Substitutions in a helical minibinder against a nucleotidyl transferase domain

The target was a polymerase nucleotidyl transferase domain-containing protein from Spirochaetota, possibly just one domain of it, with this sequence: MDPAVSYFSTLLRKKLSSNLKEVMLFGSRAREDHHEGSDYDFLIILDRKNKDIIKLIREIEIDFLNKYDTVSASIIYDESEWEKRKTFPIGINILREGKKI

The starting design was a minibinder of 90 residues: NERIRRRYRKLRGQVRLLATILQENGVFESEDEIEVEIKDEYEEIKDAFDEIAEEYADGQLDDDLGEKIEALIERTKALLRFVARELLRR

Modelled complex:
């Protein structure tokens, strides 16, 4: 597994614990058709979404950028939002190409 | 120059992340002294980034543009660290 993906996933699980329901990689990195320096696209599914949890995720994204010199872009949903988004183009693409990490 | 393109994409991502955090934390509507300082620095960074983006789109990827990109990366990184300390971690 890509060390950057491992780092992001491990840090999310550590900081969010049971509130983290799922984290998936999608986009060009999941399809393996990316360029060097391409963004990392993550989907984060939470049990509860609130301001404090969002702040933790943003801190992790800053740490990721500083450590890997590459941008991570996260889509953050709670479970009910994800159920609705699954039927939209973005959700269909993630379900087709995404990788659980 | 592939290095300049890679560094430009990093800068663009930094500016986008910064804007996202400031929006989520109500900074653009805030009257708090520290948050006003953050907003003002962001606006200077955004203006500098918009100039870089125009030069980048024109396709003249020379050393001068590369230097501008690197300087703004460092300035944006410094603001991101300040924002993390003042808005995210407390």
């Amino acid at each position: 597994m890509d060390p950057a993906v491992s780092y992001f996933s491990t840090l999310l699980r550590k900081k969010l614990s049971s509130n983290l329901k799922e984290v998936m990689l999608f986009g060009s990195r999941a399809r393996e058709d990316h360029h060097e320096g391409s963004d990392y696209d993550f989907l984060i599914i939470l049990d509860r979404k609130n301001k404090d949890i969002i702040k933790l995720i943003r801190e992790i994204e800053i740490d990721f950028l500083n450590k890997y010199d590459t941008v991570s872009a996260s889509i953050i949903y709670d479970e009910s939002e994800w159920e609705k988004r699954k039927t939209f183009p973005i959700g269909i693409n993630i379900l087709r190409e995404g990788k659980k990490i | 120059n592939e290095r300049i393109r890679r560094r430009y994409r990093k800068l663009r991502g930094q500016v986008r992340l910064l804007a996202t955090i400031l929006q989520e934390n109500g900074v653009f509507e805030s009257e708090d002294e520290i948050e006003v300082e953050i907003k003002d620095e962001y606006e200077e960074i955004k203006d500098a980034f918009d100039e870089i983006a125009e030069e980048y789109a024109d396709g003249q990827l020379d050393d001068d543009l590369g230097e501008k990109i690197e300087a703004l990366i460092e300035r944006t990184k410094a603001l991101l660290r300040f924002v993390a300390r003042e808005l995210l971690r407390r």

The site lay mainly along one target helix, where the hydrophobic Ile62 and Leu65 sat among the charged and polar Lys55, Arg58, Glu59, Glu61, Asp63 and Asn66. Two target loops bordered it, one running from His35 to Asp39 and the other carrying Asp69 and Val71.

From the binder's first helix, Arg7 and Lys10 formed salt bridges with target Asp69, and Glu24 formed one with target Arg58. Between them, Gln14 lay against target Leu65, Leu17 against Glu61, and Ile21 against Arg58 and Ile62. From the binder's third helix, Leu80 and Ala84 covered target Ile62, while Leu88 and the adjoining loop residue Arg89 met the charged side chains nearby.

The structures and outcomes here are all predictions, with no measured affinities behind them. At each step, a script made one substitution in the working design, meaning the best design up to that point, and the two were compared.

The first step, R90E, reversed the charge of the binder's C-terminal residue, which had no consistent contact with the target. The change was predicted to be neutral and was not kept. Glu90 came near the similarly charged target Asp52, but a chain end may be mobile enough to tolerate such a neighbor.

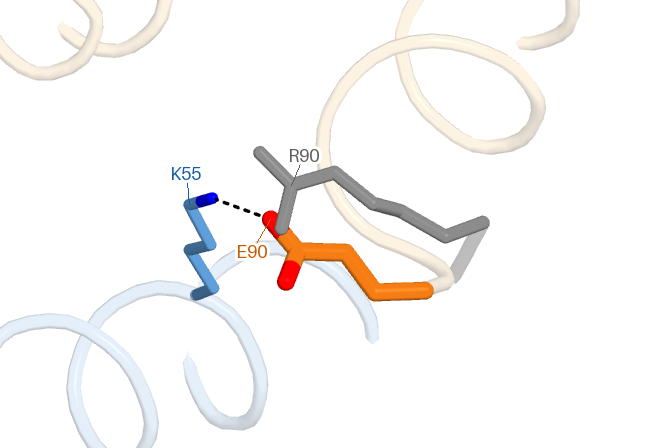
R90E is shown with target Lys55, with the old side chain in gray, the new one in orange and the target residue in blue. Here and below, any dashes link polar atoms that lie close in one sampled model; some don't hold up in repeat predictions, and the text doesn't count them.

I45V shortened a side chain in the binder's second helix that made no lasting contact with the target. The variant ranked about the same, so Ile45 stayed. Val45 did not engage the target either, and the fold presumably absorbed the loss of one methyl group.

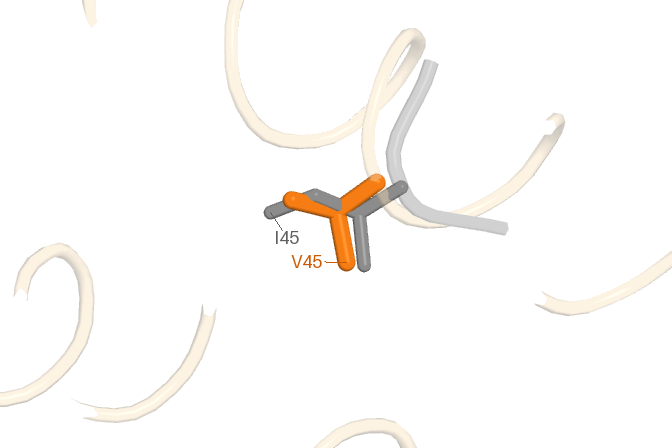
I45V is shown with no target residue close enough to draw.

In the binder's third helix, A84Y put an aromatic ring where alanine had rested on target Ile62. This was predicted to be strongly deleterious, and the alanine was retained. The variant could not be placed reliably on the target, leaving no new contacts to interpret. A plausible explanation is that a broad, rigid ring did not fit where the helices approached so closely.

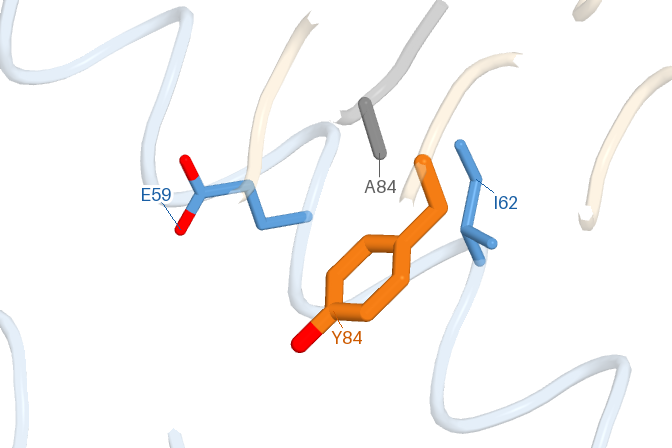
A84Y is shown with target Glu59 and Ile62.

L17V altered the binder's first helix at a leucine that lay against target Glu61. It ranked far worse and was discarded. Here too, no dependable model of the complex emerged. Valine has a shorter reach than leucine and, because it branches next to the backbone, is less suited to a helix, so it may have compromised the contact, the helix or both.

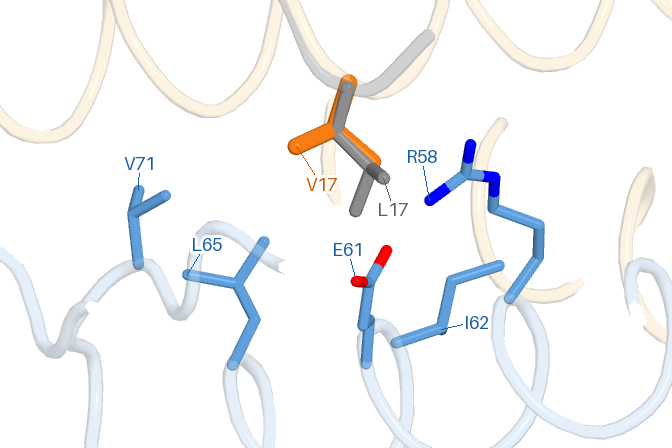
L17V is shown with target Arg58, Glu61, Ile62, Leu65 and Val71.

Next, R81N replaced an arginine in the binder's third helix that had no regular partner on the target. The substitution was predicted to improve binding greatly, and it entered the working design. Asn81 formed a hydrogen bond with target Asn66. A short, neutral amide can both donate and accept hydrogen bonds, and it probably matched this nearby partner better than the long arginine had.

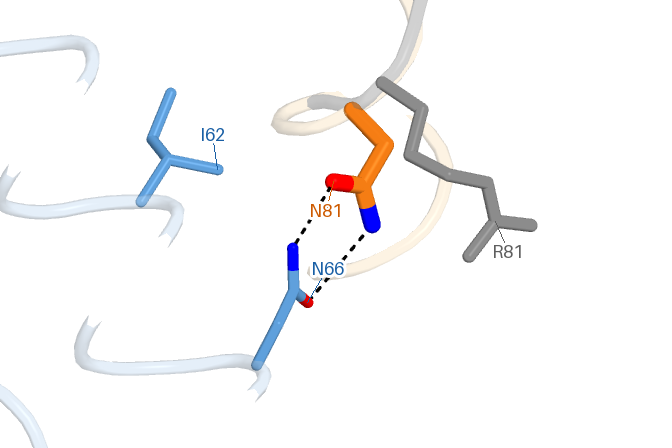
R81N is shown with target Ile62 and Asn66.

E37K exchanged an acid for a base in the binder's second helix, at a position with no persistent target contact. The ranking hardly moved, and Glu37 remained. The lysine found no partner either, which suggests that extra positive charge was of little use away from the site's acidic residues.

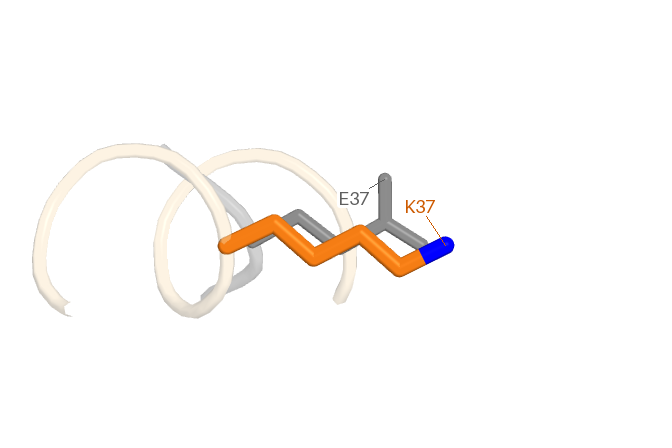
E37K is shown without target residues, none being near enough to draw.

E67R made a similar reversal early in the binder's third helix, where the glutamate had not engaged the target. Its predicted effect was neutral, and it was set aside. Arg67 likewise formed no steady contact. Elsewhere, binder Lys10 gained a hydrogen bond to the backbone of target Asp69, apparently without much consequence.

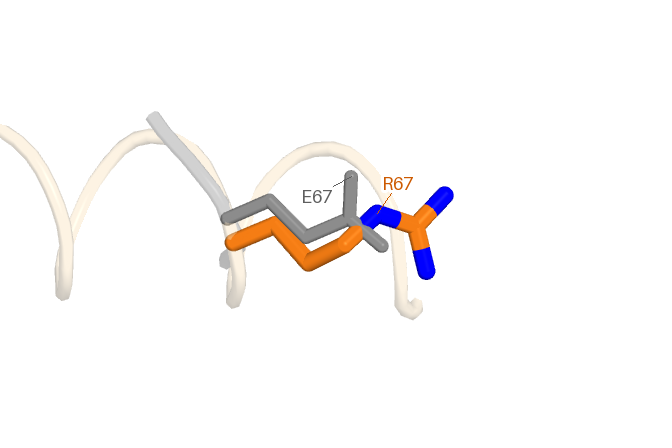
E67R is shown with no target residue within drawing range.

L87K changed a residue near the end of the binder's third helix that shared a backbone hydrogen bond with target Lys55. It was predicted to impair binding, so Leu87 was kept. The new lysine only grazed target Lys55, and the hydrogen bond was gone. Because backbone bonds depend on exact placement, a small shift of the helix end, perhaps encouraged by the two positive charges, could account for the loss.

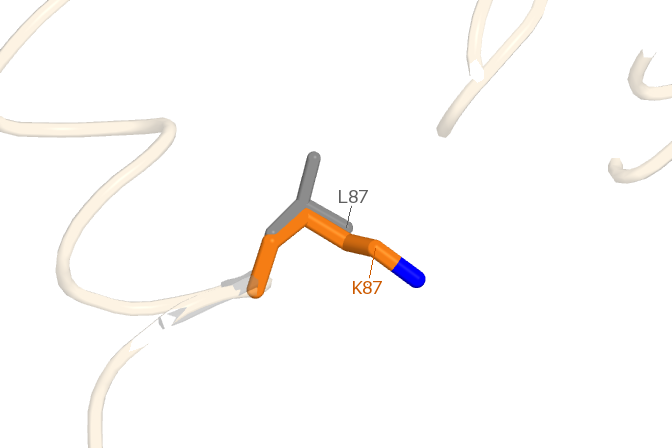
L87K is shown with no target residue close enough to be included.

With K77M, a lysine in the binder's third helix that merely brushed target Asn66 became a methionine. The predicted effect was positive, and Met77 joined Asn81 in the working design. It settled against both Leu65 and Asn66 of the target. Methionine offers much of lysine's length and flexibility without a charge that needs to stay hydrated, which likely made it a better cover for the hydrophobic leucine.

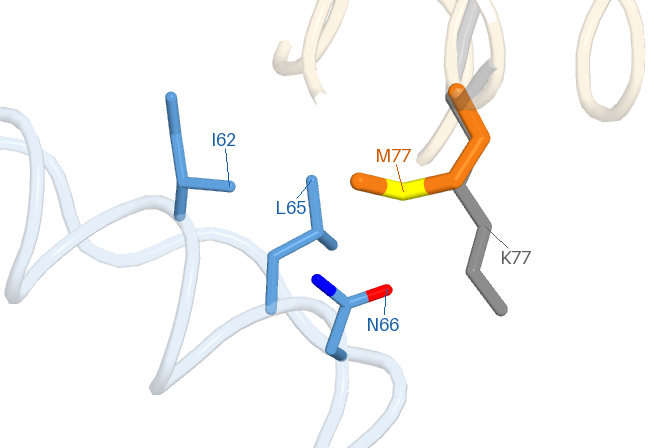
K77M is shown with target Ile62, Leu65 and Asn66.

N81D turned the binder amide that hydrogen-bonded to target Asn66 into an acid of almost the same shape. The variant ranked worse, and Asn81 held its place. Asp81 made only glancing contact with target Ile62 and Asn66. The binder's first helix also shifted its contacts: Arg6 left target Glu36 and Gly37 for Asp69, and Arg9 lost its hydrogen bond to the Glu36 backbone. Binder Lys10 gained one to the backbone of target Leu65, and Leu17 reached target Ile62. An aspartate side chain normally cannot donate a hydrogen bond, and it adds negative charge to an acidic surface, so the amide's chemistry seems to have mattered as well as its size.

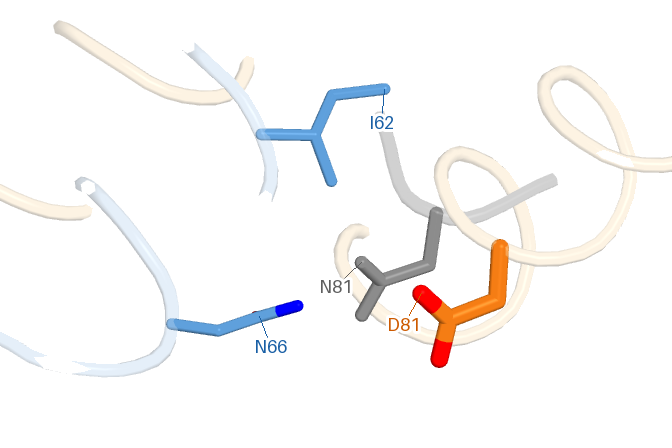
N81D is shown with target Ile62 and Asn66.

L88D placed an acid at the end of the binder's third helix, where leucine nestled among target Lys55, Arg58 and Glu59. This was predicted to destabilize the complex severely and was rejected. Asp88 sat close to the negative charge of target Glu59. Binder Arg89 stopped resting on that glutamate, and binder Arg6 and Arg9 lost contacts with target Glu36, although Arg9 picked up target Gly37 and Leu17 picked up Ile62. Long charged side chains have hydrocarbon stems that can cradle a leucine, and aspartate probably replaced that packing with repulsion.

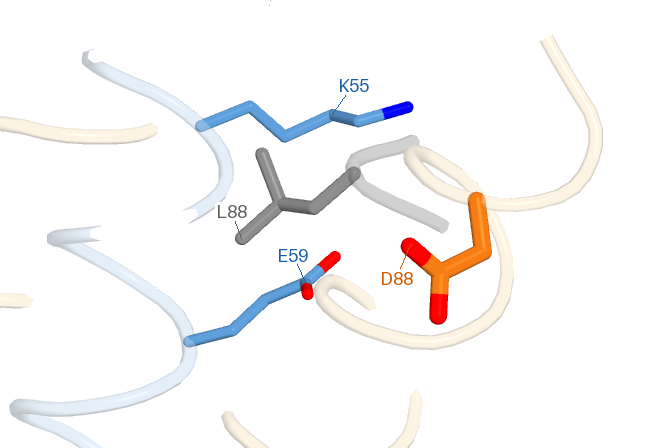
L88D is shown with target Lys55 and Glu59, with the old binder laid onto the new pose.

L88M exchanged the same leucine for an unbranched hydrophobic residue. The predicted effect was negative, and the working design was unchanged. Met88 still lay against target Lys55, Arg58 and Glu59, but neighboring binder Arg89 lost its salt bridge to target Asp63. The more flexible methionine may have held this end of the binder less precisely.

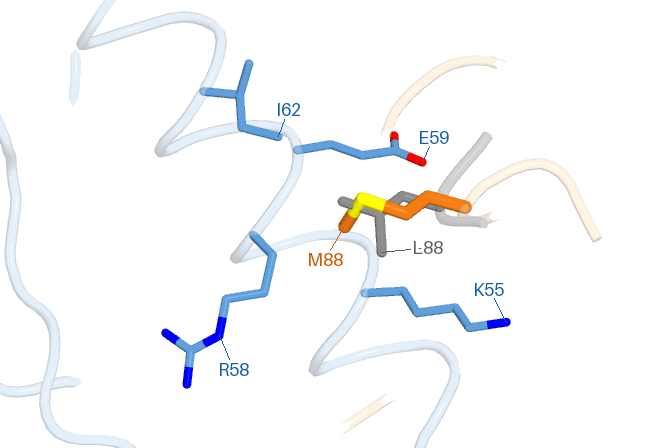
L88M is shown with target Lys55, Arg58, Glu59 and Ile62.

In the binder's first helix, N25K replaced an asparagine in marginal contact with target Lys55. It ranked far worse and was dropped. Lys25 brought its positive charge close to that of target Lys55, making repulsion the likely cause. Farther away, binder Arg9 lost its hydrogen bond to the backbone of target Glu36, while Lys10 gained one to the backbone of target Tyr68. Even a position with little contact could evidently be sensitive to what occupied it.

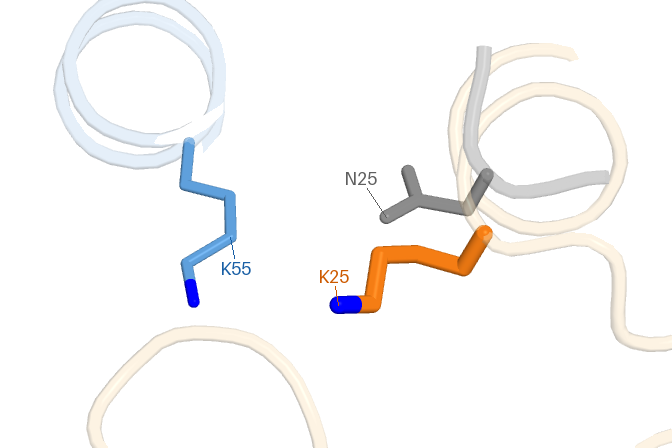
N25K is shown with target Lys55.

R6G removed a side chain near the start of the binder's first helix that leaned on target Glu36 and Gly37. The substitution was predicted to be beneficial and was carried forward with Met77 and Asn81. Gly6 scarcely reached those two residues, but binder Arg9 now rested against target Gly37. Removing the bulky arginine may have let the helix sit more comfortably beside the loop. Glycine usually costs helix stability, however, and the contacts do not fully explain the gain.

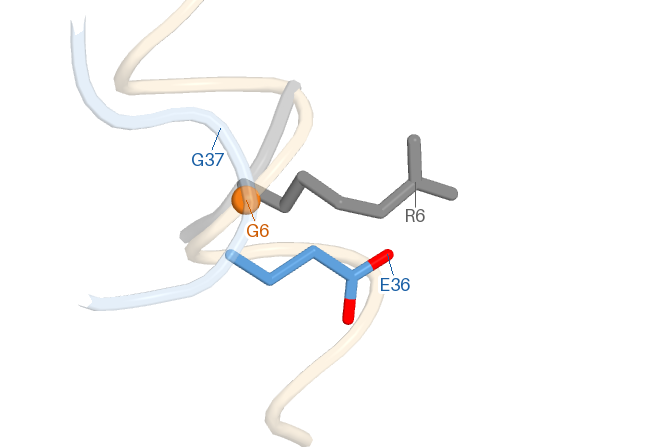
R6G is shown with target Glu36 and Gly37.

L88V put a smaller branched residue in place of the binder leucine lying among target Lys55, Arg58 and Glu59. It was predicted to be deleterious, so leucine stayed. Val88 touched the same residues, but binder Leu80 lost contact with target Ile62. Perhaps the third helix had to adjust for the shorter side chain to reach, at the expense of packing two turns away.

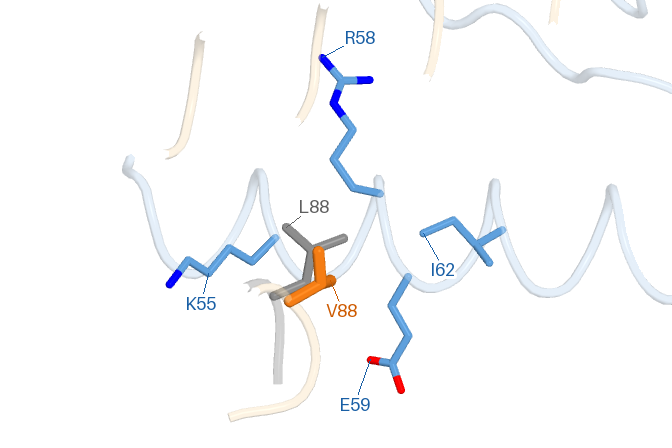
L88V is shown with target Lys55, Arg58, Glu59 and Ile62.

K10L took the charge from a position in the binder's first helix where lysine both lay against target Asp69 and formed a salt bridge with it. The variant ranked about level with the working design and was not adopted. Leu10 contacted target Asp69 and Thr70. Exposed salt bridges often contribute little because water competes for both partners, and the added packing may have covered the difference.

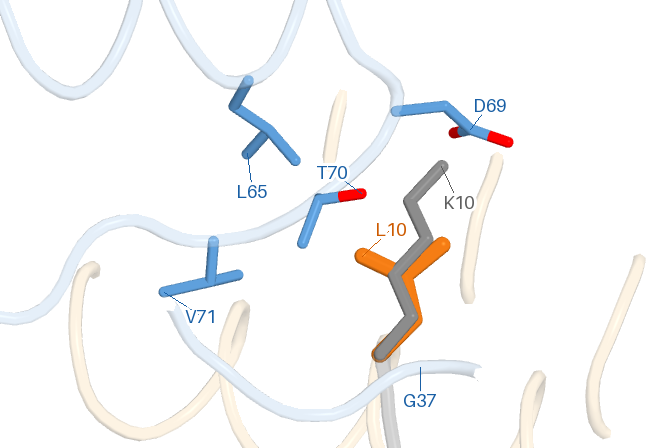
K10L is shown with target Gly37, Leu65, Asp69, Thr70 and Val71.

A84K introduced a long, basic side chain at the binder alanine facing target Ile62. This was predicted to be neutral, leaving Ala84 in place. Lys84 lay along target Glu59 and Ile62 and formed a salt bridge with Asp63, while binder Arg89 lost its own bridge to that aspartate. Unlike tyrosine, lysine could presumably bend out of the narrow gap, but it seems only to have traded one charge pair for another.

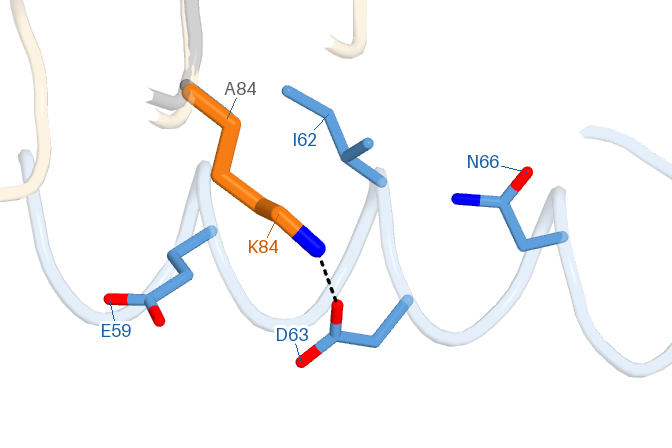
A84K is shown with target Glu59, Ile62, Asp63 and Asn66.

R89P altered the binder's terminal loop, where arginine rested on target Glu59, shared a backbone hydrogen bond with it and paired with target Asp63. The ranking was essentially unchanged, and the arginine was retained. Pro89 instead sat against target Lys55 and Leu56, so nonpolar contact from its ring may have offset the lost polar interactions.

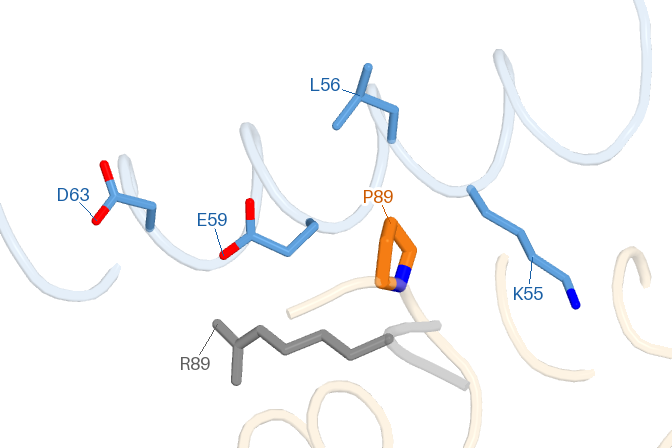
R89P is shown with target Lys55, Leu56, Glu59 and Asp63.

R89Q substituted a neutral amide for that same arginine beside target Glu59 and Asp63. It too was predicted to be neutral and was not kept. Gln89 preserved the packing and backbone hydrogen bond with target Glu59 but lacked the salt bridge, suggesting that the bridge itself contributed little.

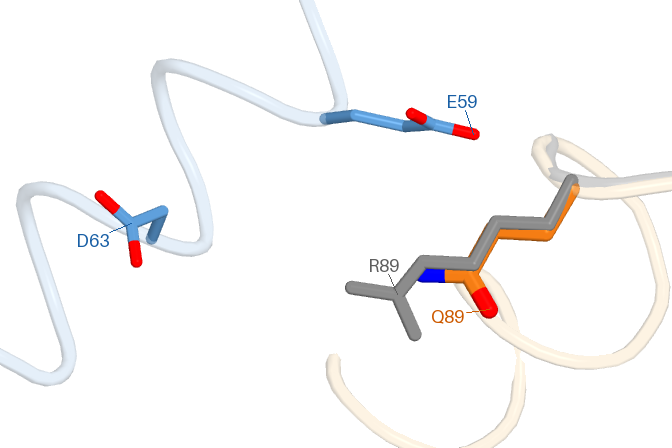
R89Q is shown with target Glu59 and Asp63.

The best design overall carried R6G, K77M and N81. It ranked far better than the starting design, with the asparagine supplied by R81N accounting for the largest single gain, and its interface was predicted with confidence.

Its sequence was: NERIRGRYRKLRGQVRLLATILQENGVFESEDEIEVEIKDEYEEIKDAFDEIAEEYADGQLDDDLGEKIEALIERTMALLNFVARELLRR

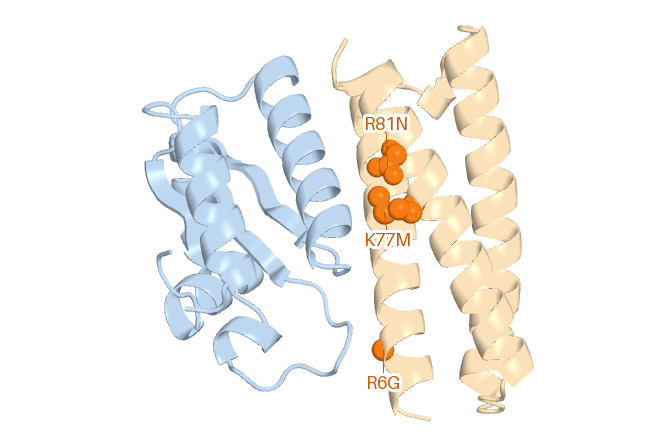
The whole final complex is shown with the target in pale blue, the binder in pale orange and the side chains that differ from the start as orange spheres.

Against this target, the predictions favored two binder helices covering the patch around target Ile62 and Leu65. Binder Ile21, Leu80 and Ala84 surrounded the isoleucine, while Gln14 and a flexible, hydrophobic Met77 covered the leucine. A neutral amide at binder position 81 suited target Asn66. Leucine was preferred to valine at binder position 17, and to aspartate, methionine and valine at 88. Near the target's Glu36 loop, glycine was preferred to arginine at binder position 6, with Arg9 making the contacts. Salt bridges from binder Arg7 and Glu24 flanked the patch, though these residues, like Gln14, Ile21 and Leu80, were never varied.

The predictions tolerated the substitutions tried at binder positions 10, 89 and 90 and those away from the interface. They argued against a bulky ring at binder position 84, acids at 81 or 88, and lysines at 25 or 87 near target Lys55. What they favored was close nonpolar packing, a well-placed amide and no like charges facing each other across the main interface.